Q: What is the target, and where does the binder sit on it? These are the two sequences, with numbering that simply runs along each chain, not an antibody scheme.
Target: MNHGTYYERSKQLDLYPHLRESVERLTGELPRTAIDMGCGAGRNALFLVERGYRVHAFDHHPLAIERLQEAGKAHLGSSLFTSQARFDEFEYPPASLITACMSLFFCHPDVFTTVWHRLTQSLSSGGMFCGHFMGPDDTWAQDESRHLTIHTPATLSTLFADDYHVITLQEQSRAGMTLMGKNKHWHTYSAILQKR
Starting nanobody: QVQLVESGGGLVQAGGSLRLSCAASGSSLRFYIIGWYRQAPGKQRDFLAVITTDGSTEYADSVKGRFTISRDNAKNTAYLQMNSLKVEDTAVYYCAAQFPFDFPTIYWGQGTQVTVSS

Predicted structure:
Amino acid sequence: MNHGTYYERSKQLDLYPHLRESVERLTGELPRTAIDMGCGAGRNALFLVERGYRVHAFDHHPLAIERLQEAGKAHLGSSLFTSQARFDEFEYPPASLITACMSLFFCHPDVFTTVWHRLTQSLSSGGMFCGHFMGPDDTWAQDESRHLTIHTPATLSTLFADDYHVITLQEQSRAGMTLMGKNKHWHTYSAILQKR
Amino acid sequence: QVQLVESGGGLVQAGGSLRLSCAASGSSLRFYIIGWYRQAPGKQRDFLAVITTDGSTEYADSVKGRFTISRDNAKNTAYLQMNSLKVEDTAVYYCAAQFPFDFPTIYWGQGTQVTVSS
């Protein structure tokens, strides 16, 4: 019964305001069906379940899925559906809301265009996407062995042009730290998009 | 969401040993990377040790060979074994947990005081 506590730490995740805003912009007639891409601990998935969504959450890492299944046990098979899958392995169901909080830039560049097309096709007209993209000044963007998908404002403009109205696109550049005390510079773009 | 409570601190003579415990609730500790940190008065919080979900460990140079991090997932508890304690080890010791996919959130305990007397 800790319905409010798992959201309190989300102030460091700029997407929680954008996820809440995306939900608020979805009024009325679209089915409450969502995809949580790279769901991690399941914070966003569980938030959406509490808002009456049927949520399809996936992550490639088995511990993420185990954690989410533990936390959302009461909802499994009814309003919460989990999959262990990579971005290009997941079968994207129709959805009115897609969120990719701090996750989509882990999609390998070689498959990103295919993944973007698939998620865009699954999203209903008038549906919402909210998520993060990684910019070139991020500490991790300098490491080619990570195979991250990196964007600039220009490449994001091109990515969104045909299928989306851009509601919000915010750049964030800030210092952070890993658990091992290593400095990490975060360079991200946080977006709210509405599908045409 | 995991909550962490440290225990096992106290007063110990230099050269002695203590074992700190970090009891977790609200989630299974097996999902988390676990770290130990300390903070002496007027100083910043210092990294000491980390243990990953697969059991790999890393230590700060200042404690390598003297401190050992471990976990007991059955008891939902992590430990820091501290041997050959020195006066400069006097600090508040903190346990920390991070779910490896939930950036940048780190969950902290409230700390336990360790005082090493000469």

A: The target is a class I SAM-dependent methyltransferase from Halomonas, an enzyme of the family that moves methyl groups from SAM onto other molecules; the sequence may be only one domain of it. The site mixes characters. One helix offers L63 and A64 beside the charged E66, R67 and E70, with G40, A41 and H61 in nearby loops. Elsewhere are the aromatics F106, W140 and W186, the greasy M102, M177, L179 and M180, and an N-terminal stretch with H3, Y6 and S10. Every structure and ranking discussed here is a model's prediction, and none has been tested by experiment.

Q: Then the first step is F31->L/I33->V/F103->G/I106->E, two swaps in CDR1 and two in CDR3. The start has no reliably placed complex, so the old contacts are unknown. How would you characterise the impact on the bound state?

A: The bound state is predicted to be destabilised, so the start remains the current lead. The variant has no reliable placement either, so contacts can't explain the drop. One inference is that the set gives up two aromatic rings and adds a negative charge where a greasy side chain was. The four swaps can't be separated.

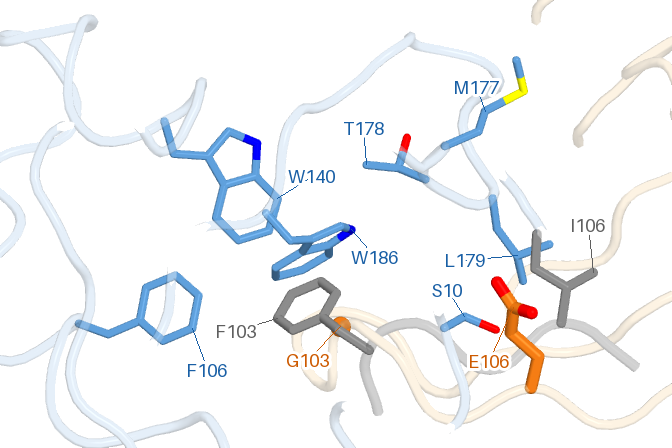
Close-up of I106->E and F103->G, with the old side chains in gray, the new ones in orange and target residues including F106, W140, M177 and L179 in blue. Throughout, dashed lines are the polar contacts of just the one model drawn; the description keeps to bonds found in a majority of the models.

Q: Next step, again on the start: F31->Y/Y32->R in CDR1 with F101->P/F103->Y in CDR3. The old contacts are still unknown. How should this variant be ranked against the current lead?

A: Below it, by prediction, and the lead stays. The new side chains have no dependable contacts to read. Losing the ring at F101 and adding a positive charge at Y32 are both possible causes, but nothing here isolates either one.

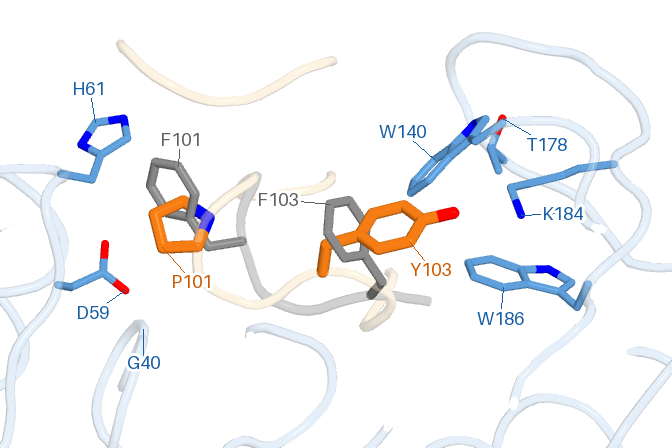
Close-up of F103->Y and F101->P, with target residues including G40, H61, W140 and W186.

Q: The next step is S28->N/G35->T/F103->M/Y107->W, spread over CDR1 and CDR3, with no known contacts beforehand. Does it compromise recognition of the target?

A: Yes, recognition is predicted to be compromised, and the start is kept. There is still no trustworthy placement. The swap at F103 trades an aromatic ring for a flexible chain, which may matter, but the other three changes could be responsible instead.

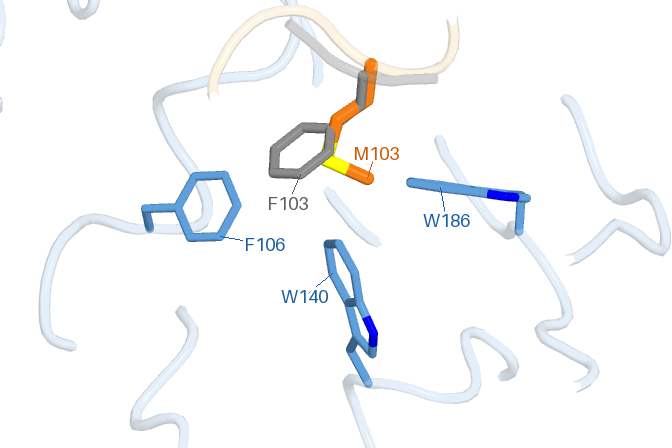
Close-up of F103->M, with target residues F106, W140 and W186.

Q: Now a single swap in CDR3, F103->H, also on the start and with no old contacts to cite. Can this variant out-bind the current lead?

A: No, it is predicted to tie, so the lead doesn't change. Histidine is smaller and more polar than phenylalanine but still aromatic, which may be why little is lost. With no reliable placement, that stays a guess.

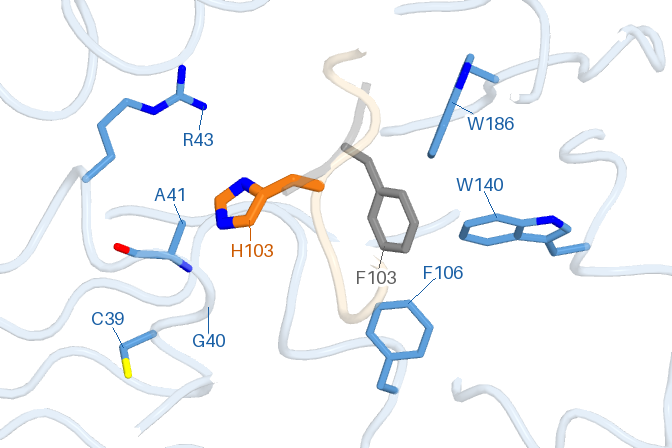
Close-up of F103->H, with target residues including F106, W140 and W186.

Q: The next step is F31->Y alone, in CDR1 of the start. What F31 touches is unknown. Describe the change in predicted affinity.

A: Predicted affinity rises, and this design becomes the current lead. The complex now has a dependable placement. Y31 lies against L63, E66 and R67 of the target's helix and hydrogen-bonds to E70. The likely reason is the added hydroxyl, which gives the ring a polar partner on a charged surface.

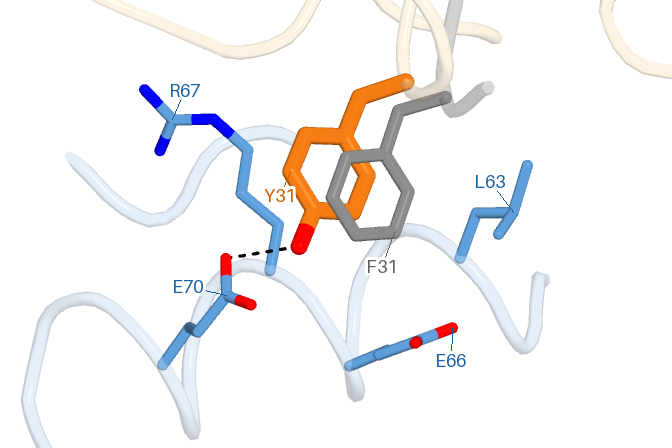
Close-up of F31->Y, with target residues L63, E66, R67 and E70.

Q: On that lead, the step is I106->W in CDR3. I106 sits against the target's M177 and L179. How would you characterise the impact on the bound state?

A: It is predicted to be destabilised, so the Y31 design stays in the lead. The reliable placement disappears, leaving no new contacts to describe. Perhaps tryptophan is too bulky for the space isoleucine fills in this particular arrangement.

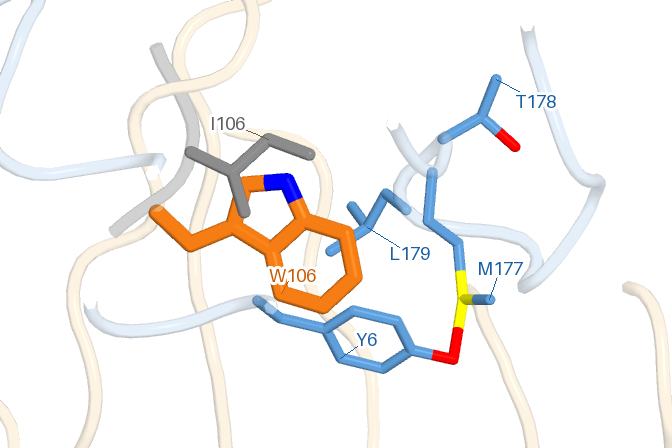
Close-up of I106->W, with target residues Y6, M177, T178 and L179.

Q: Next comes P100->Y in CDR3. P100 rests on the target's H61. How should the variant be ranked against the current lead?

A: Below it, by prediction; the lead is unchanged. Y100 still meets H61 but gains no other partner, while P104 elsewhere in the loop loses its contact with W186. The larger side chain may be disturbing the loop without earning anything in return.

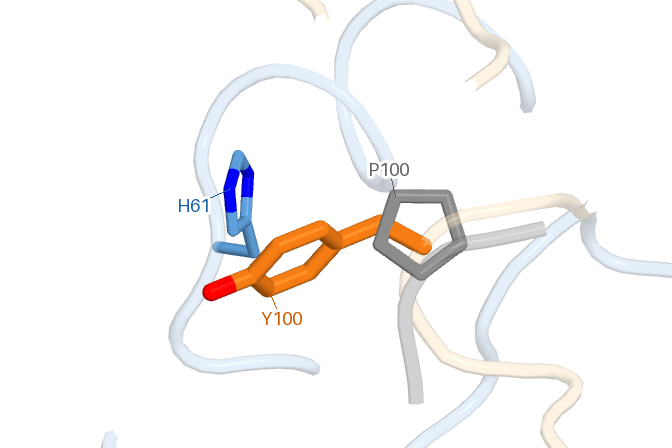
Close-up of P100->Y, with target residue H61.

Q: The step after that is F99->Y, in CDR3. F99 packs against the target's G40, A41, A64 and R67. Does the swap compromise recognition?

A: Yes, badly, according to the prediction, and the lead stays as it was. No dependable placement survives. A plausible reading is that, in this arrangement, the new hydroxyl puts polarity into a mostly greasy contact.

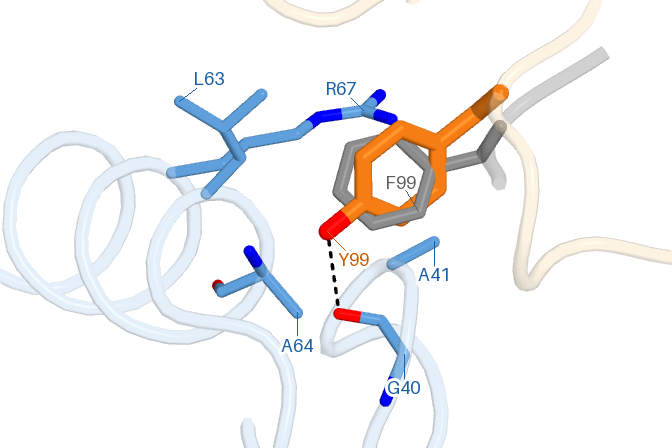
Close-up of F99->Y, with target residues G40, A41, L63, A64 and R67.

Q: Now a group on the same lead: E58->T in CDR2 with F103->H/P104->W/I106->W in CDR3. E58 only grazes M180. F103 packs on F106, W140, T178 and W186, P104 on M102 and W186, and I106 on M177 and L179. Can this variant out-bind the current lead?

A: Yes, by a large predicted margin, and it takes over as the lead. The binder shifts on the target. T58 now packs properly on M180, and H103 keeps F106 and W140. W104 holds M102 and W186 and adds R174, while W106 adds T178 to M177 and L179. Y31 also packs on E70, and F101 reaches G40 and A41, though Y37 loses L179 and F99 loses G40 and A64. The broad tryptophans probably cover more greasy surface, but the four swaps arrive together and none can claim the credit.

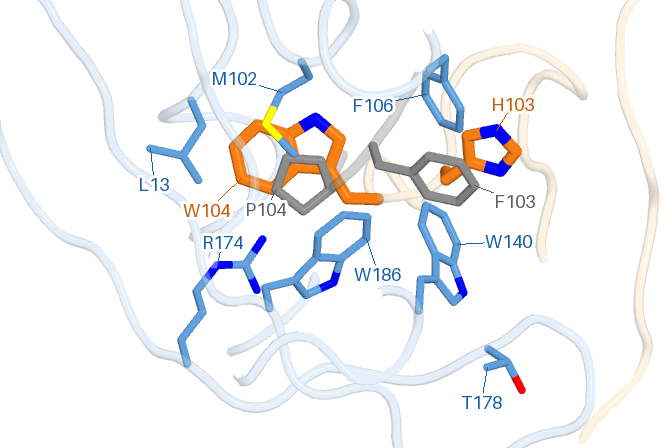
Close-up of P104->W and F103->H, with target residues including M102, F106, W140, R174 and W186.

Q: On the new lead, the step is P100->N in CDR3. P100 still rests on H61. Describe the change in predicted affinity.

A: Predicted affinity falls sharply, so the lead holds. N100 hydrogen-bonds to H61 and touches L63, and Y37 regains L179, but W108 lets go of M177. These contacts don't account for so large a drop.

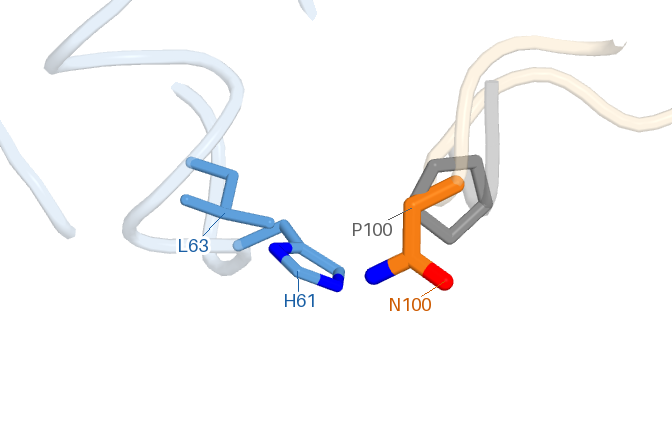
Close-up of P100->N, with target residues H61 and L63.

Q: The same position again, this time P100->L, with the same old contact at H61. How would you characterise the impact on the bound state?

A: The bound state is predicted to be destabilised, and the lead is kept. L100 packs on H61, L63 and A64. F99 regains G40 and A64, and Q110 finds Y7, but F101 loses A41 and L63, and W108 loses M177. It seems the larger leucine takes space on the helix that F101 was using.

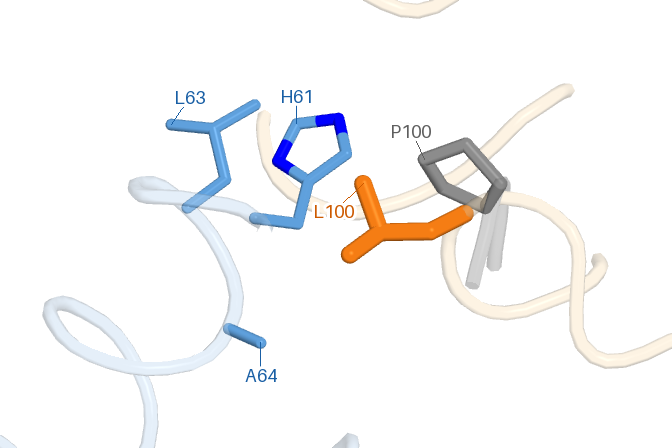
Close-up of P100->L, with target residues H61, L63 and A64.

Q: Next, F99->Y is made on the current lead, where F99 packs only on A41. How should the variant be ranked against that lead?

A: Above it, by prediction, so it becomes the current lead. Y99 packs on A41 and R67 and hydrogen-bonds to R67, while F47 gains L179. The same swap fell far behind before the binder shifted. Here the hydroxyl has a charged partner, which probably makes the difference.

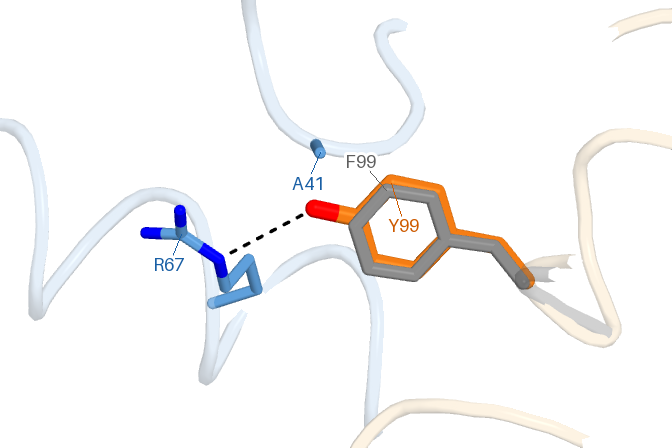
Close-up of F99->Y, with target residues A41 and R67.

Q: A group follows: Y31->F in CDR1 with Y99->F/H103->F/W104->I in CDR3. Y31 packs on E66, R67 and E70 and hydrogen-bonds to E70; Y99 has A41 and R67. H103 packs on F106, W140 and W186. W104 packs on M102, F106 and W186, and its backbone hydrogen-bonds to S10. Does this compromise recognition?

A: Yes, severely, by prediction, and the lead stays. F31 and F99 still pack on the helix, but without their hydrogen bonds. F103 keeps its predecessor's contacts, whereas I104 moves to L13 and D14. S27 also loses its hydrogen bond to R67, Y37 loses M177 and P100 loses H61. Missing hydroxyls and a missing tryptophan ring are the likely costs, in unknown shares.

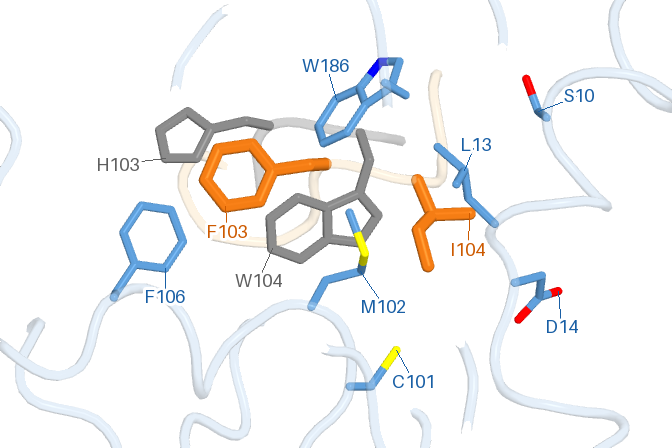
Close-up of W104->I and H103->F, with target residues including S10, L13, D14, M102 and W186.

Q: The next step is I33->T in CDR1, where I33 packs on L179. Can the variant out-bind the current lead?

A: No, it is predicted to tie, and the lead is retained. T33 still packs on L179, though H103 loses F106. Because the smaller, more polar side chain keeps the one contact this position makes, little may be at stake here.

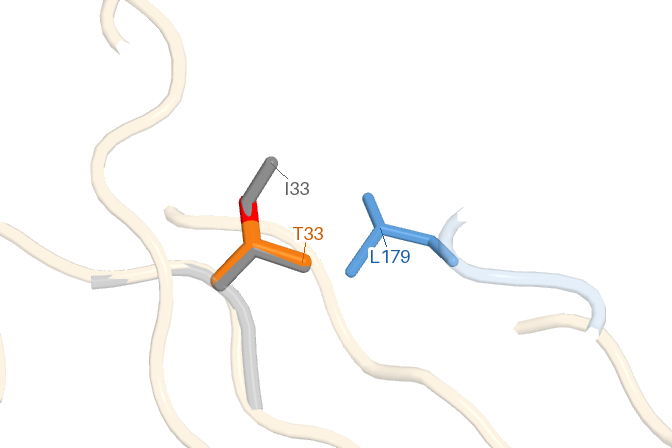
Close-up of I33->T, with target residue L179.

Q: Now Y99->N in CDR3. Y99 packs on A41 and R67 and hydrogen-bonds to R67. Describe the change in predicted affinity.

A: Predicted affinity falls steeply, so the lead stands. N99 keeps a hydrogen bond to R67 but loses the packing. S27 also loses its hydrogen bond to R67, Y31 its packing on E70 and Y37 its contact with M177. The inference is that a polar group isn't enough here without the aromatic ring.

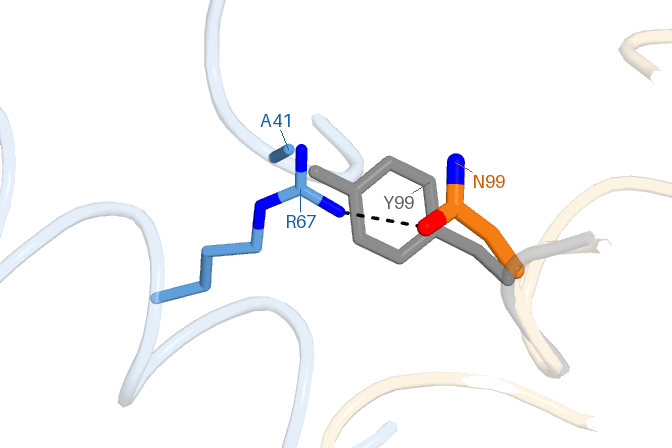
Close-up of Y99->N, with target residues A41 and R67.

Q: The step after is F101->Y, in the same loop. F101 packs on G40, A41, H61, L63 and A64. How would you characterise the impact on the bound state?

A: The bound state is predicted to be strongly destabilised, and the lead is unchanged. Y101 touches the same five residues, so the contacts don't show why. One possibility is that the added hydroxyl sits poorly in largely greasy surroundings.

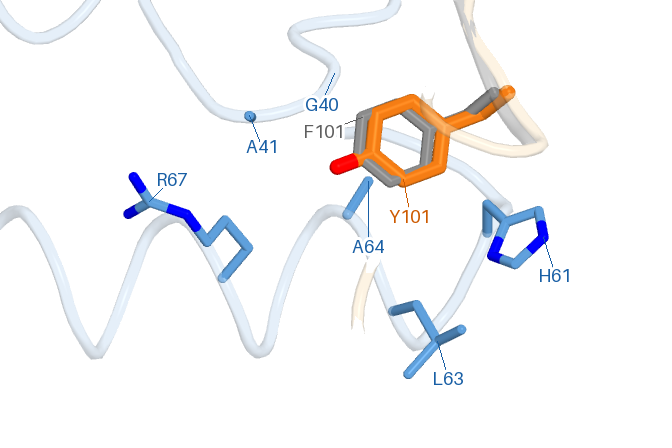
Close-up of F101->Y, with target residues including G40, A41, H61, L63 and A64.

Q: Another CDR3 group: H103->F/W104->P/T105->I/W106->I. H103 packs on F106, W140 and W186. W104 packs on M102, F106 and W186, with its backbone bonded to S10. T105 only brushes S10, and W106 packs on M177, T178 and L179. How should the variant be ranked against the current lead?

A: Far below it, by prediction, so the lead remains. No reliable placement is left. Losing two broad tryptophan rings at once is a likely cause, though the swaps aren't separated.

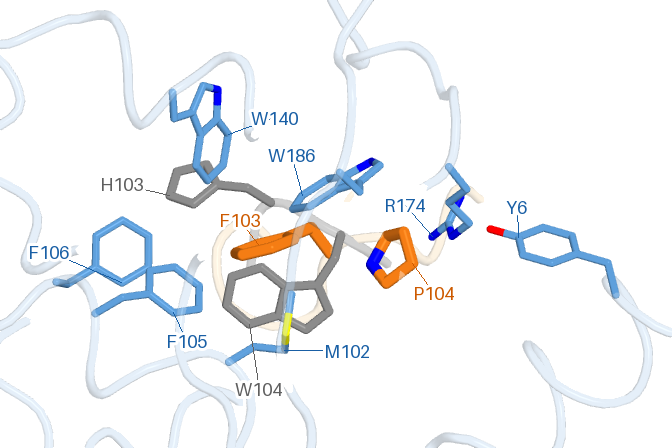
Close-up of W104->P and H103->F, with target residues including M102, F106, W140, R174 and W186.

Q: And Y99->A, with Y99 still on A41 and R67? Does that compromise recognition?

A: Yes, heavily, by prediction, and the lead is kept. A99 has no lasting contact with the target, and Y31 loses its packing on E70. Alanine has neither the ring nor the hydroxyl, which fits the loss.

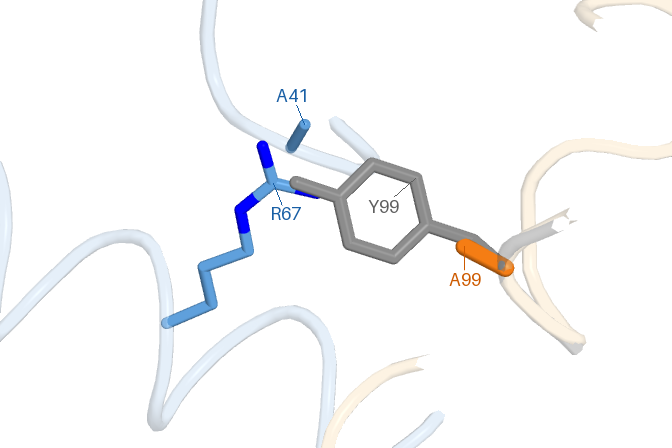
Close-up of Y99->A, with target residues A41 and R67.

Q: Which design is best overall?

A: The one that took the lead with F99->Y. Relative to the start it carries F31->Y/E58->T/F99->Y/F103->H/P104->W/I106->W, and it is predicted to rank far above it.
Final nanobody: QVQLVESGGGLVQAGGSLRLSCAASGSSLRYYIIGWYRQAPGKQRDFLAVITTDGSTTYADSVKGRFTISRDNAKNTAYLQMNSLKVEDTAVYYCAAQYPFDHWTWYWGQGTQVTVSS

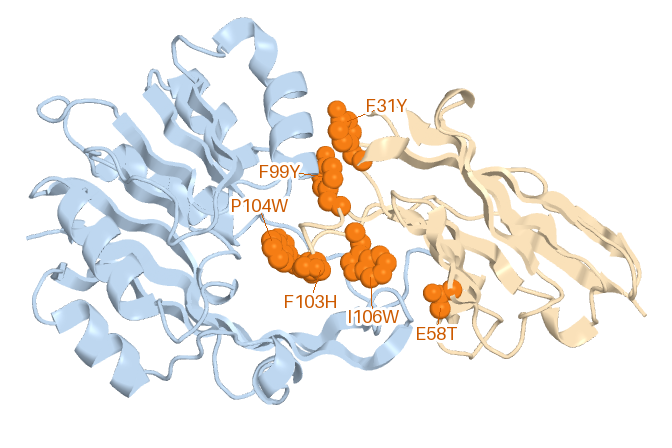
The whole final complex, with the target in pale blue, the binder in pale orange and the side chains that differ from the start as orange spheres.

Q: So what does this target want from a binder?

A: The predictions favor aromatic side chains with a polar group facing the charged helix. Tyrosine at 31 serves E70, and tyrosine at 99 serves R67 while packing on A41. At 99, asparagine and alanine both fall far behind, though tyrosine pays only once the binder has shifted. In the modelled complex, S27 and R30 support this side, with a hydrogen bond to R67 and a salt bridge to E66.

Beside them, F101 should stay a plain phenylalanine against G40, A41, H61, L63 and A64, since even one added hydroxyl is predicted to cost a lot. P100 is best left as proline, as tyrosine, asparagine and leucine all rank lower.

Over the greasy and aromatic patch, the favored set is H103 on F106, W140 and W186, W104 on M102, F106 and W186, and W106 on M177, T178 and L179, with T58 on M180. That advice is less certain, because these swaps win as a group. Alone, histidine at 103 only ties on the start, and tryptophan at 106 loses in the earlier arrangement. Position 33 looks tolerant, with threonine level with isoleucine.

What to avoid is trimming the rings at 99 or adding polarity at 101. Stripping the tryptophans from 104 and 106 also looks unwise, as does a negative charge at 106 near M177 and L179, though those warnings rest on grouped swaps.